# Nanobody substitutions against a lipocalin-like protein

An arginine stands out at this site on the target, a lipocalin-like domain-containing protein from Burkholderiales. It projects from a loop whose next residues are leucine, alanine and threonine, and elsewhere the site mixes hydrophobic strand residues with several acidic side chains. The binder was a nanobody of 113 residues.

Target sequence: MALAAAALVALATGCSGSEPRAEQFVGKWKSSRLATAPLHMHGNGEWEIRSADSQVMQYGLWQLEGQRMVWNIKIDGRLERDVNAIVSAGKNRFELRERDGSVTRFERLE

Starting nanobody: EVQLVESGGGVVQPGGSLRLSCVASRIDVKSIMLAWYRQTPGNQRDWLATIFTLGNTDYADSVKGRFTVSRDNAKNTVYLQMNSLRPEDTALYYCRDDIRGYWGQGTLVTVSS

Here is the predicted structure of the unmutated complex.
């Protein structure tokens, strides 16, 4: 899109000093795709999805690479890497673009 | 690239049961955080249930106690067992790899007398 391309160039120049910081993502989050199972993101780079009874159901590592969130999960002895573009990030909300192009919204619970 | 194909949809009467299948290709199903969704016309896809890579499951309140997700690694398949079906369960049902973002094509379930 011509408009999006022009905006991206301007934002890229401005964004060099406003990259997302890891502290923005630390916390407990409600995903638009996992309505009952909150996502816990820890400052040490670990994440987990817990049941209502606090049982760990999924876990892995997360890190930032510029404007992208990188997920790593060890499944059956192999490392699976996934990368999502950060669409927006604020104190109480962030949005990621998934591989299929859809946007997943996360709202802070704590 | 993960491929998912749902099957098992059909027409059932209220109170009946149906088992849906989601067959995975090009990846072991045990490596998939697989979720079931459904969609009625004019509405967003609703999350129903997830089986996590570690084998734990979670369910939306609307189906808890009636629907059960299970996985058969030998057949590379995840199942959704639907019991005590109601007319409001009529929908197009999808499975999705929630880690990688791949959807199946959907299978239609119609609950009517």
């Amino acid at each position: 899109m011509a408009l999006a391309a022009a905006a991206l160039v301007a934002l890229a120049t401005g964004c060099s000093g406003s990259e997302p910081r890891a502290e923005q993502f630390v916390g407990k989050w409600k995903s638009s795709r996992l309505a009952t199972a909150p996502l816990h993101m820890h400052g040490n780079g670990e994440w987990e999805i817990r049941s209502a009874d606090s049982q760990v159901m999924q876990y892995g590592l997360w890190q930032l690479e510029g404007q992208r969130m990188v997920w790593n999960i060890k499944i059956d002895g192999r490392l699976e890497r996934d990368v999502n573009a950060i669409v927006s990030a604020g104190k109480n909300r962030f949005e990621l673009r998934e591989r299929d192009g859809s946007v997943t919204r996360f709202e802070r619970l704590e | 690239e993960v491929q998912l194909v749902e099957s098992g949809g059909g027409v059932v009467q209220p109170g009946g049961s149906l088992r849906l299948s989601c067959v995975a290709s090009r990846i072991d199903v045990k490596s998939i955080m697989l979720a079931w969704y459904r969609q009625t016309p004019g509405n967003q896809r609703d999350w129903l249930a997830t089986i996590f890579t570690l084998g734990n499951t979670d369910y939306a309140d609307s189906v808890k106690g009636r629907f059960t997700v299970s996985r058969d690694n030998a057949k590379n398949t995840v199942y959704l067992q639907m019991n005590s079906l109601r007319p409001e369960d009529t929908a197009l049902y999808y499975c999705r790899d929630d880690i990688r973002g791949y959807w199946g094509q959907g299978t239609l379930v119609t609950v009517s007398s």

All complexes described here were modelled, and all binding outcomes are predictions, not measurements. Numbering is sequential along each chain and follows no antibody scheme. Each mutant was compared with the parent sequence, meaning the best design up to that point. The starting nanobody had no reliable pose on the target.

## R96Q

R96Q did essentially nothing to predicted binding. It replaced a positive charge in the binder's CDR3 with a neutral amide, but neither version settled into a credible complex, so the comparison said little about the position. The parent sequence kept Arg96.

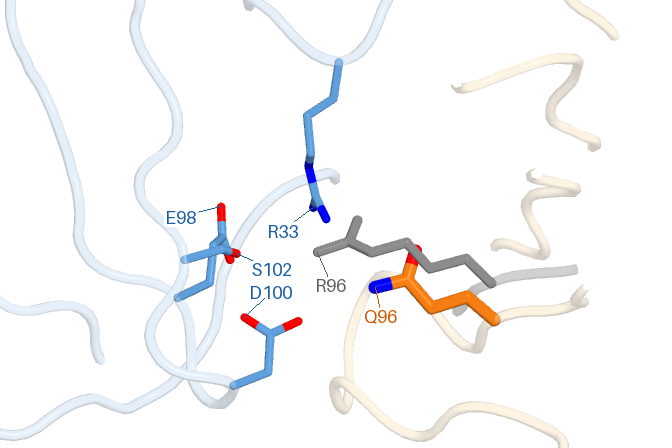
R96Q near target Arg33, Glu98, Asp100 and Ser102, with the old side chain in gray, the new one in orange and target residues in blue. Each close-up shows one of several predicted models, with close polar atoms joined by dashes; only those that persist from model to model count as bonds in the text.

## D58A

Our calculations indicated that D58A strongly favored complex formation. With this CDR2 substitution the nanobody took up a defined pose, in which Ala58 just grazed target Ala37 and Met57. Such light contact seems too little to explain the gain. More likely the aspartate had been an obstacle, since a carboxylate is costly to bury against nonpolar groups. This mutant became the parent sequence.

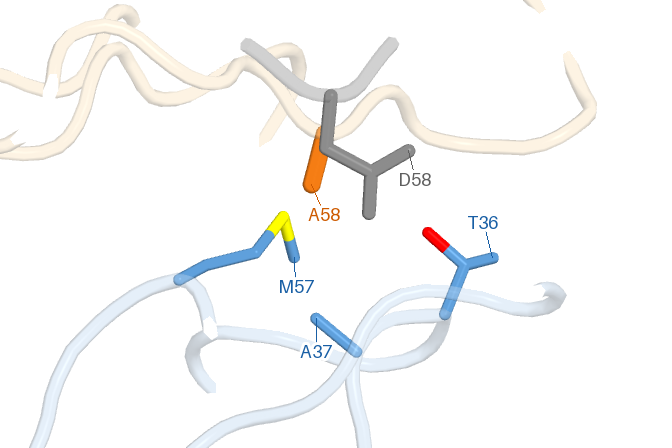
D58A beside target Thr36, Ala37 and Met57.

## I99T

With I99T in place, the binder was predicted to bind far worse. In the parent sequence, Ile99 of CDR3 packed against target Ile73 and Ile75, whereas the mutant had no dependable pose. Threonine keeps the branched shape but is shorter and carries a hydroxyl, which probably made it a poor partner for this hydrophobic patch. Ile99 was retained.

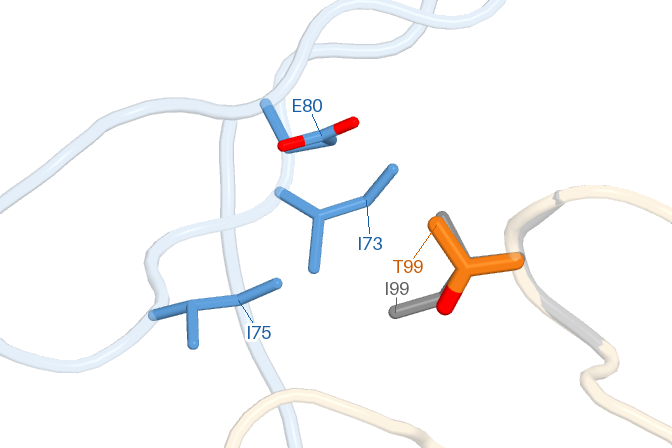
I99T laid onto the earlier design's pose, with target Ile73, Ile75 and Glu80.

## F52Y and A58R

Together, F52Y and A58R sharply reduced predicted binding and left the nanobody without a defined pose. Phe52 of CDR2 had rested against target Leu34, Ile49, Met57 and Gln58, a largely nonpolar setting where a tyrosine hydroxyl might not fit. Arginine, meanwhile, brought bulk and charge to the spot where Ala58 had skimmed target Ala37 and Met57. Either could have been responsible, and neither was kept.

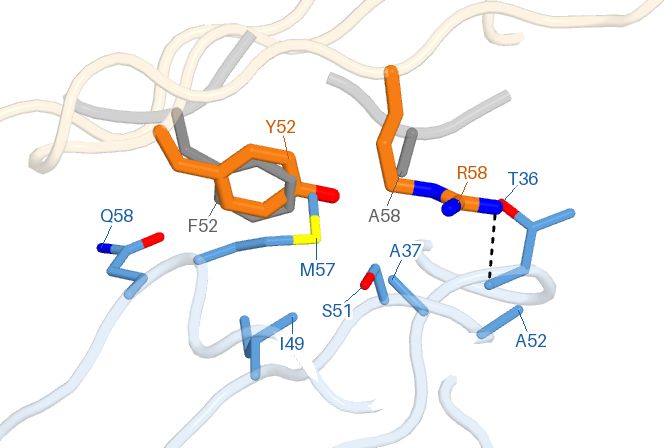
F52Y and A58R among target Thr36, Ala37, Ile49, Met57 and Gln58.

## S31I

The calculations found S31I about neutral toward complex formation. Ser31 of CDR1 had only brushed target Ile75, and isoleucine packed against it properly. Elsewhere, however, the binder's framework Tyr37 stopped packing against target Arg33, so the gain and loss may have cancelled. The parent sequence stayed as it was.

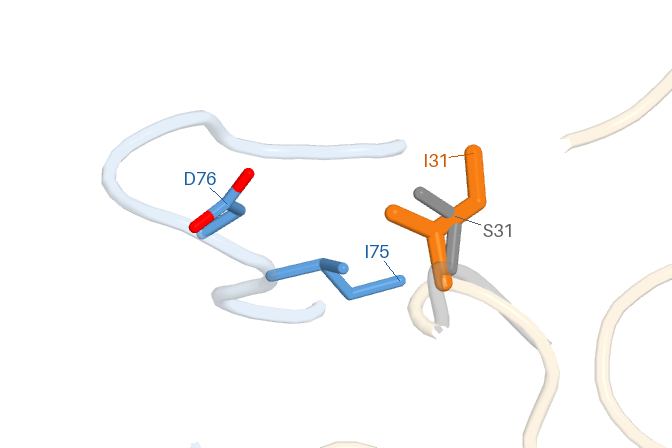
S31I next to target Ile75 and Asp76.

## L54Y

Carrying L54Y, the binder would be expected to bind about as well as before. Leu54 of CDR2 had packed against target Met57 and Tyr59. Tyrosine instead lay against target Gln58 and Tyr59 and hydrogen bonded to the backbone of target Lys74, while binder Tyr37 again lost its packing on target Arg33. The new hydrogen bond brought no net benefit, and the substitution was dropped.

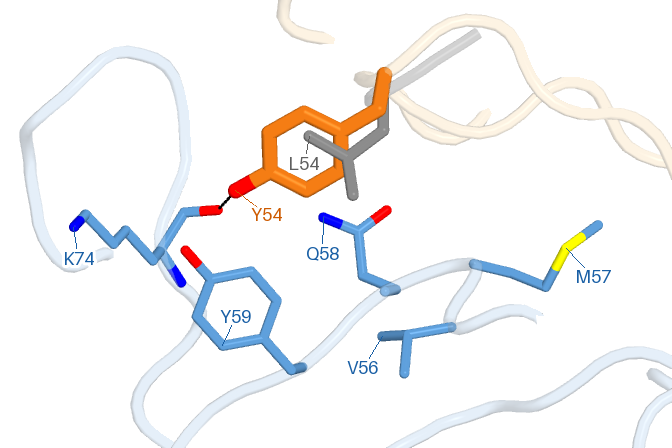
L54Y with target Met57, Gln58, Tyr59 and Lys74.

## G101S

G101S improved predicted binding. Gly101 of CDR3 had made only glancing contact with target Asp100, whereas serine packed against it and hydrogen bonded to target Glu98. A small hydroxyl donor suits such an acidic surface, which probably outweighed the loss of packing between framework Trp47 and target Ala35. The parent sequence now carried D58A and G101S.

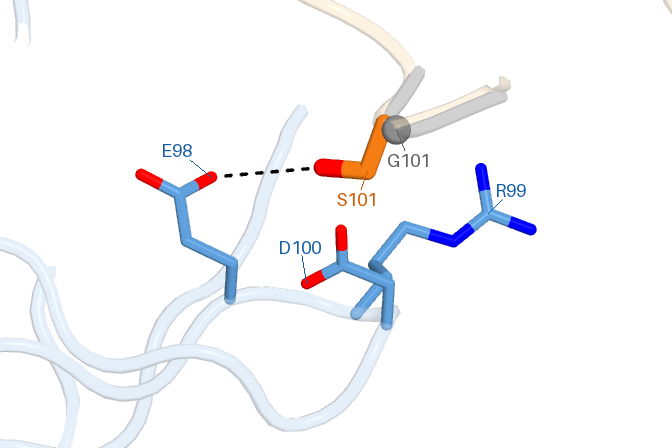
G101S beside target Glu98, Arg99 and Asp100.

## F52Y and A58V

In the calculations, F52Y with A58V strongly disfavored complex formation, and no reliable pose emerged. In this parent sequence, Phe52 packed against target Leu34, Ile49 and Met57, and Ala58 lightly touched target Leu34, Thr36, Ala37 and Met57. Tyrosine at 52 had now appeared in two poor mutants, which cast suspicion on its hydroxyl. Both also enlarged residue 58, however, so crowding there was an equally tenable explanation. The pair was discarded.

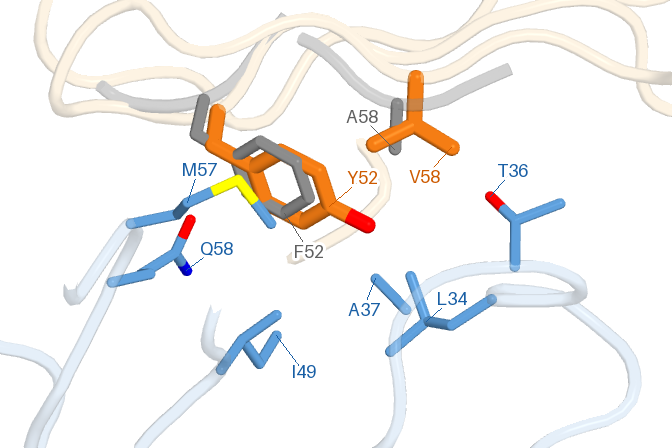
F52Y and A58V with target Leu34, Thr36, Ala37, Ile49 and Met57.

## F52W and N56L

With F52W and N56L in place, modelled binding was far worse and the pose was again lost. Tryptophan may have been too large for the space Phe52 occupied against target Leu34, Ile49 and Met57. Leucine, for its part, could not make the hydrogen bond to target Gln55 that Asn56 of CDR2 had formed while packing on target Met57. Their effects could not be separated, and neither was carried forward.

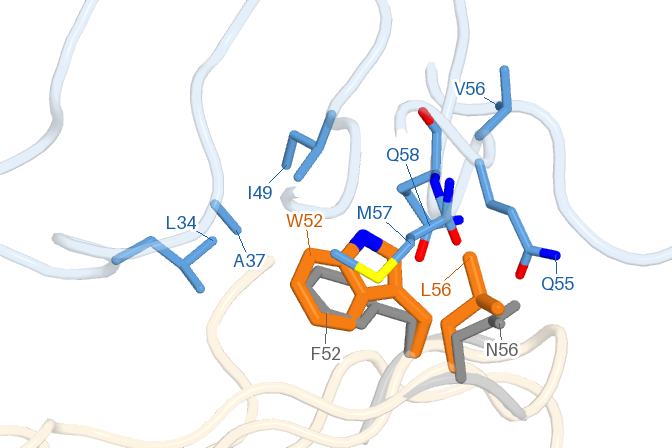
F52W and N56L laid onto the earlier design's pose, with target Leu34, Ile49, Gln55 and Met57.

## S31N, M33F and D98A

The combination of S31N, M33F and D98A greatly reduced predicted binding, leaving no trustworthy pose. In CDR1, Ser31 had grazed target Ile75 and Asp76, and Met33 had packed against target Gln58. In CDR3, Asp98 had lightly touched target Arg33 and Glu98. A rigid ring at 33 or the loss of charge at 98 could have been disruptive, but the contacts did not identify a cause. The parent sequence was unchanged.

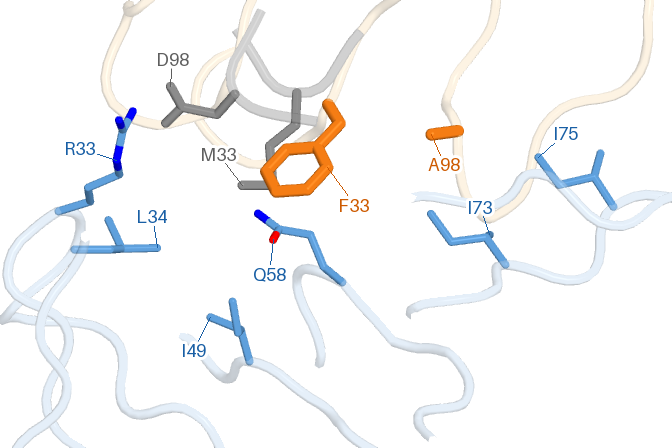
M33F and D98A with target Arg33, Leu34, Ile49, Gln58 and Ile75.

## R96H

Our calculations indicated that R96H strongly disfavored the complex, which no longer had a defined pose. Binder Arg96 had formed salt bridges with target Glu98 and Asp100, and it packed against target Arg33 despite their like charges. Histidine is shorter and mostly neutral, so it probably could not sustain those bridges. R96Q had presumably looked harmless because there was then no settled interface to lose. Arg96 stayed.

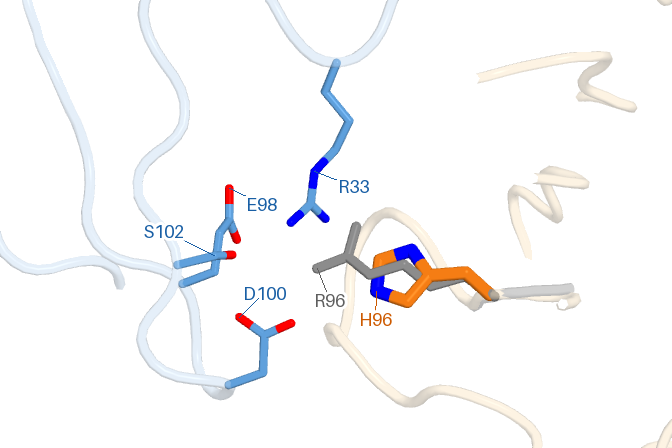
R96H among target Arg33, Glu98, Asp100 and Ser102.

## R100H

With R100H, the binder was expected to bind worse. Arg100 of CDR3 had made a salt bridge with target Glu80. Histidine still hydrogen bonded to that glutamate and packed against it, and binder Thr50 gained packing on target Leu34. These contacts apparently did not make up for the missing charge pair, and Arg100 was kept.

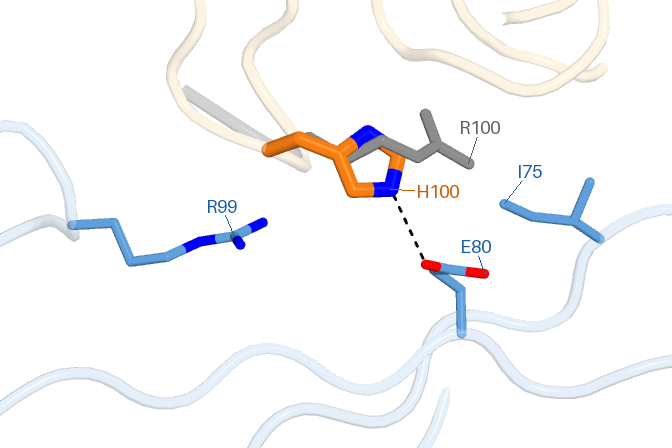
R100H with target Ile75, Glu80 and Arg99.

## M33N

M33N lowered predicted binding. Asparagine hydrogen bonded to target Gln58, where Met33 had packed, and binder Phe52 gained contact with the same glutamine. But binder Thr53 lost its backbone hydrogen bond and its packing with that residue, and binder Leu54 came away from target Met57. The new polar contact seems to have come at the expense of CDR2's fit along the strand. It was not adopted.

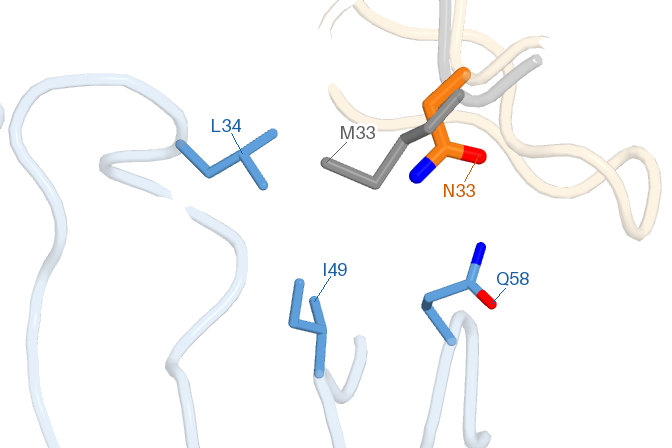
M33N near target Leu34, Ile49 and Gln58.

## N56F

According to the calculations, N56F strongly disfavored complex formation and left no reliable pose. The hydrogen bond from binder Asn56 to target Gln55 was no longer possible, and a broad, rigid ring had to be accommodated where asparagine had packed on target Met57. Poor steric fit was a plausible cause. The parent sequence kept Asn56.

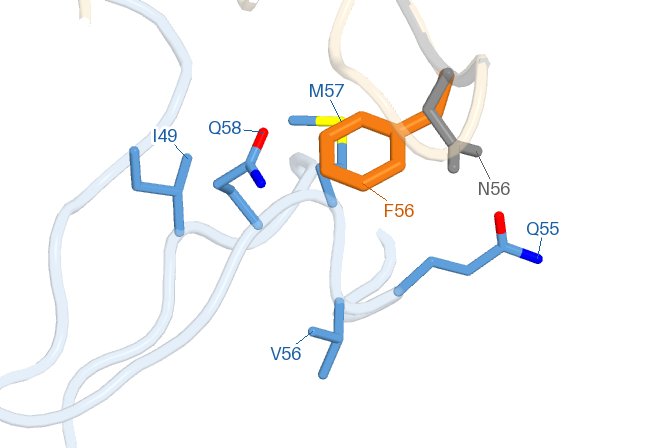
N56F laid onto the earlier design's pose, with target Gln55, Val56, Met57 and Gln58.

## M33L, L54G and N56M

With M33L, L54G and N56M in place, the binder was predicted to bind better. Leu33 touched target Gln58 more lightly than methionine had, while binder Phe52 gained packing there. Gly54 gave up the leucine's contacts with target Met57 and Tyr59 and made no lasting ones of its own. Met56 packed against both target Gln55 and Met57, so the asparagine's hydrogen bond was evidently dispensable in this setting.

A flexible methionine may follow the surface where phenylalanine could not, and glycine may have let CDR2 relax, but no single substitution could be credited. All three entered the parent sequence.

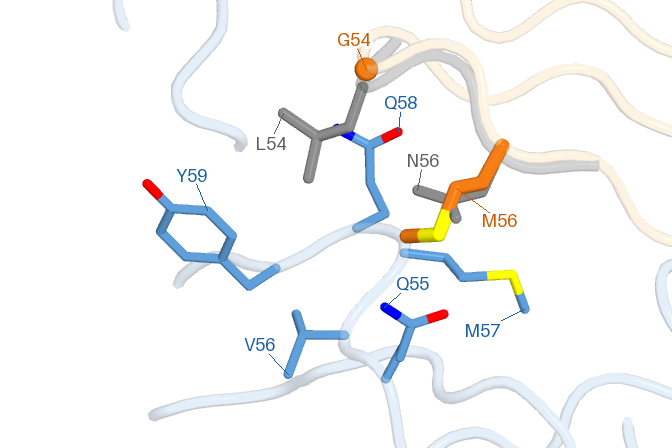
N56M and L54G along target Gln55, Met57, Gln58 and Tyr59.

## S31L and Y59F

S31L with Y59F improved modelled binding. In this parent sequence, Ser31 had hydrogen bonded to target Asp76, and leucine exchanged that bond for packing on target Ile75. Binder residue 59, in CDR2, kept its backbone hydrogen bond to target Thr36, so the contacts showed no effect from removing its hydroxyl. The hydrophobic contact is an attractive explanation, but S31I had made a similar one without benefit, and Y59F was never tested alone. Both were carried forward.

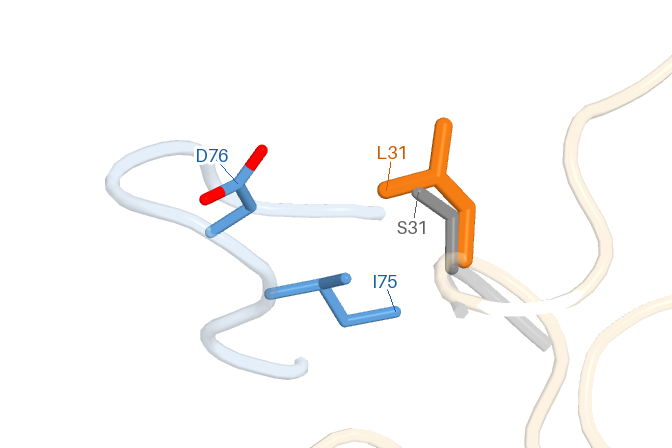
S31L beside target Ile75 and Asp76.

## G54L and M56N

Our calculations indicated that G54L with M56N strongly disfavored complex formation, although a pose survived. These substitutions restored the original CDR2 residues without restoring all their contacts. Leu54 only grazed target Met57, and Asn56 packed on it but neither kept methionine's contact with target Gln55 nor regained the old hydrogen bond. This supported the value of Gly54 and Met56 as a pair in this background, and both were retained.

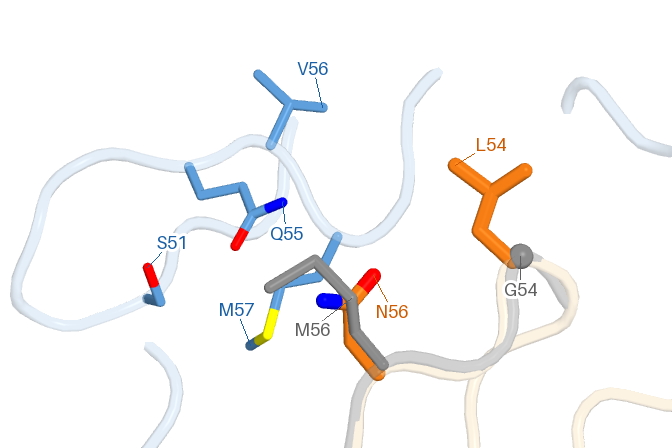
M56N and G54L with target Ser51, Gln55, Val56 and Met57.

## The resulting nanobody

The best design carried S31L, M33L, L54G, N56M, D58A, Y59F and G101S. It had a well-defined modelled interface and was predicted to bind far better than the starting nanobody.

Final sequence: EVQLVESGGGVVQPGGSLRLSCVASRIDVKLILLAWYRQTPGNQRDWLATIFTGGMTAFADSVKGRFTVSRDNAKNTVYLQMNSLRPEDTALYYCRDDIRSYWGQGTLVTVSS

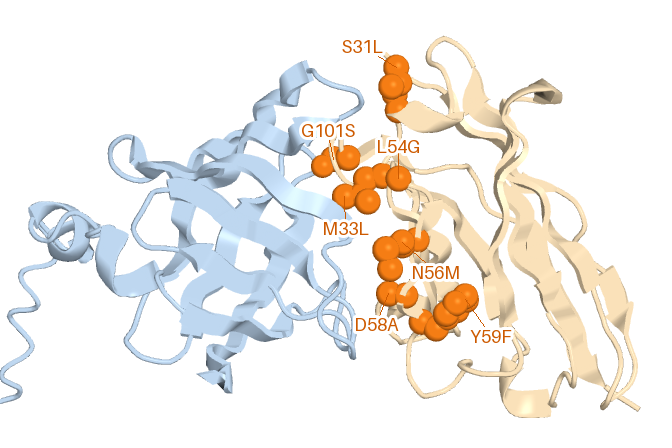
The whole final complex, with the target in pale blue, the binder in pale orange and the side chains that differ from the start as orange spheres.

## What this target wants from a binder

The predictions favored a largely nonpolar CDR2, with Phe52 against target Leu34, Ile49, Met57 and Gln58, alanine at 58, and Gly54 paired with a flexible Met56 over target Gln55 and Met57. Binder Thr53 and the backbone of Phe59 supplied hydrogen bonds to target Gln58 and Thr36, respectively. The target's Arg33 loop was met by framework Tyr37 and Trp47, though neither was varied.

In CDR3, the models favored positive charges and hydrogen-bond donors facing the target's acids: Arg96 for Glu98 and Asp100, Arg100 for Glu80, and Ser101 for Glu98, with framework Trp103 also bonding to Asp100. The target's Ile73 and Ile75 were covered by hydrophobic side chains, Ile99 and, with less certain benefit, Leu31.

The predictions argued against aspartate at binder position 58, threonine at 99, asparagine at 33, phenylalanine at 56, and histidine in place of Arg96 or Arg100. Larger residues at 52 and 58 also fared badly, although they were tested only in combinations. A new hydrogen bond was not enough on its own to improve predicted binding, particularly when it replaced a salt bridge or came with lost packing nearby.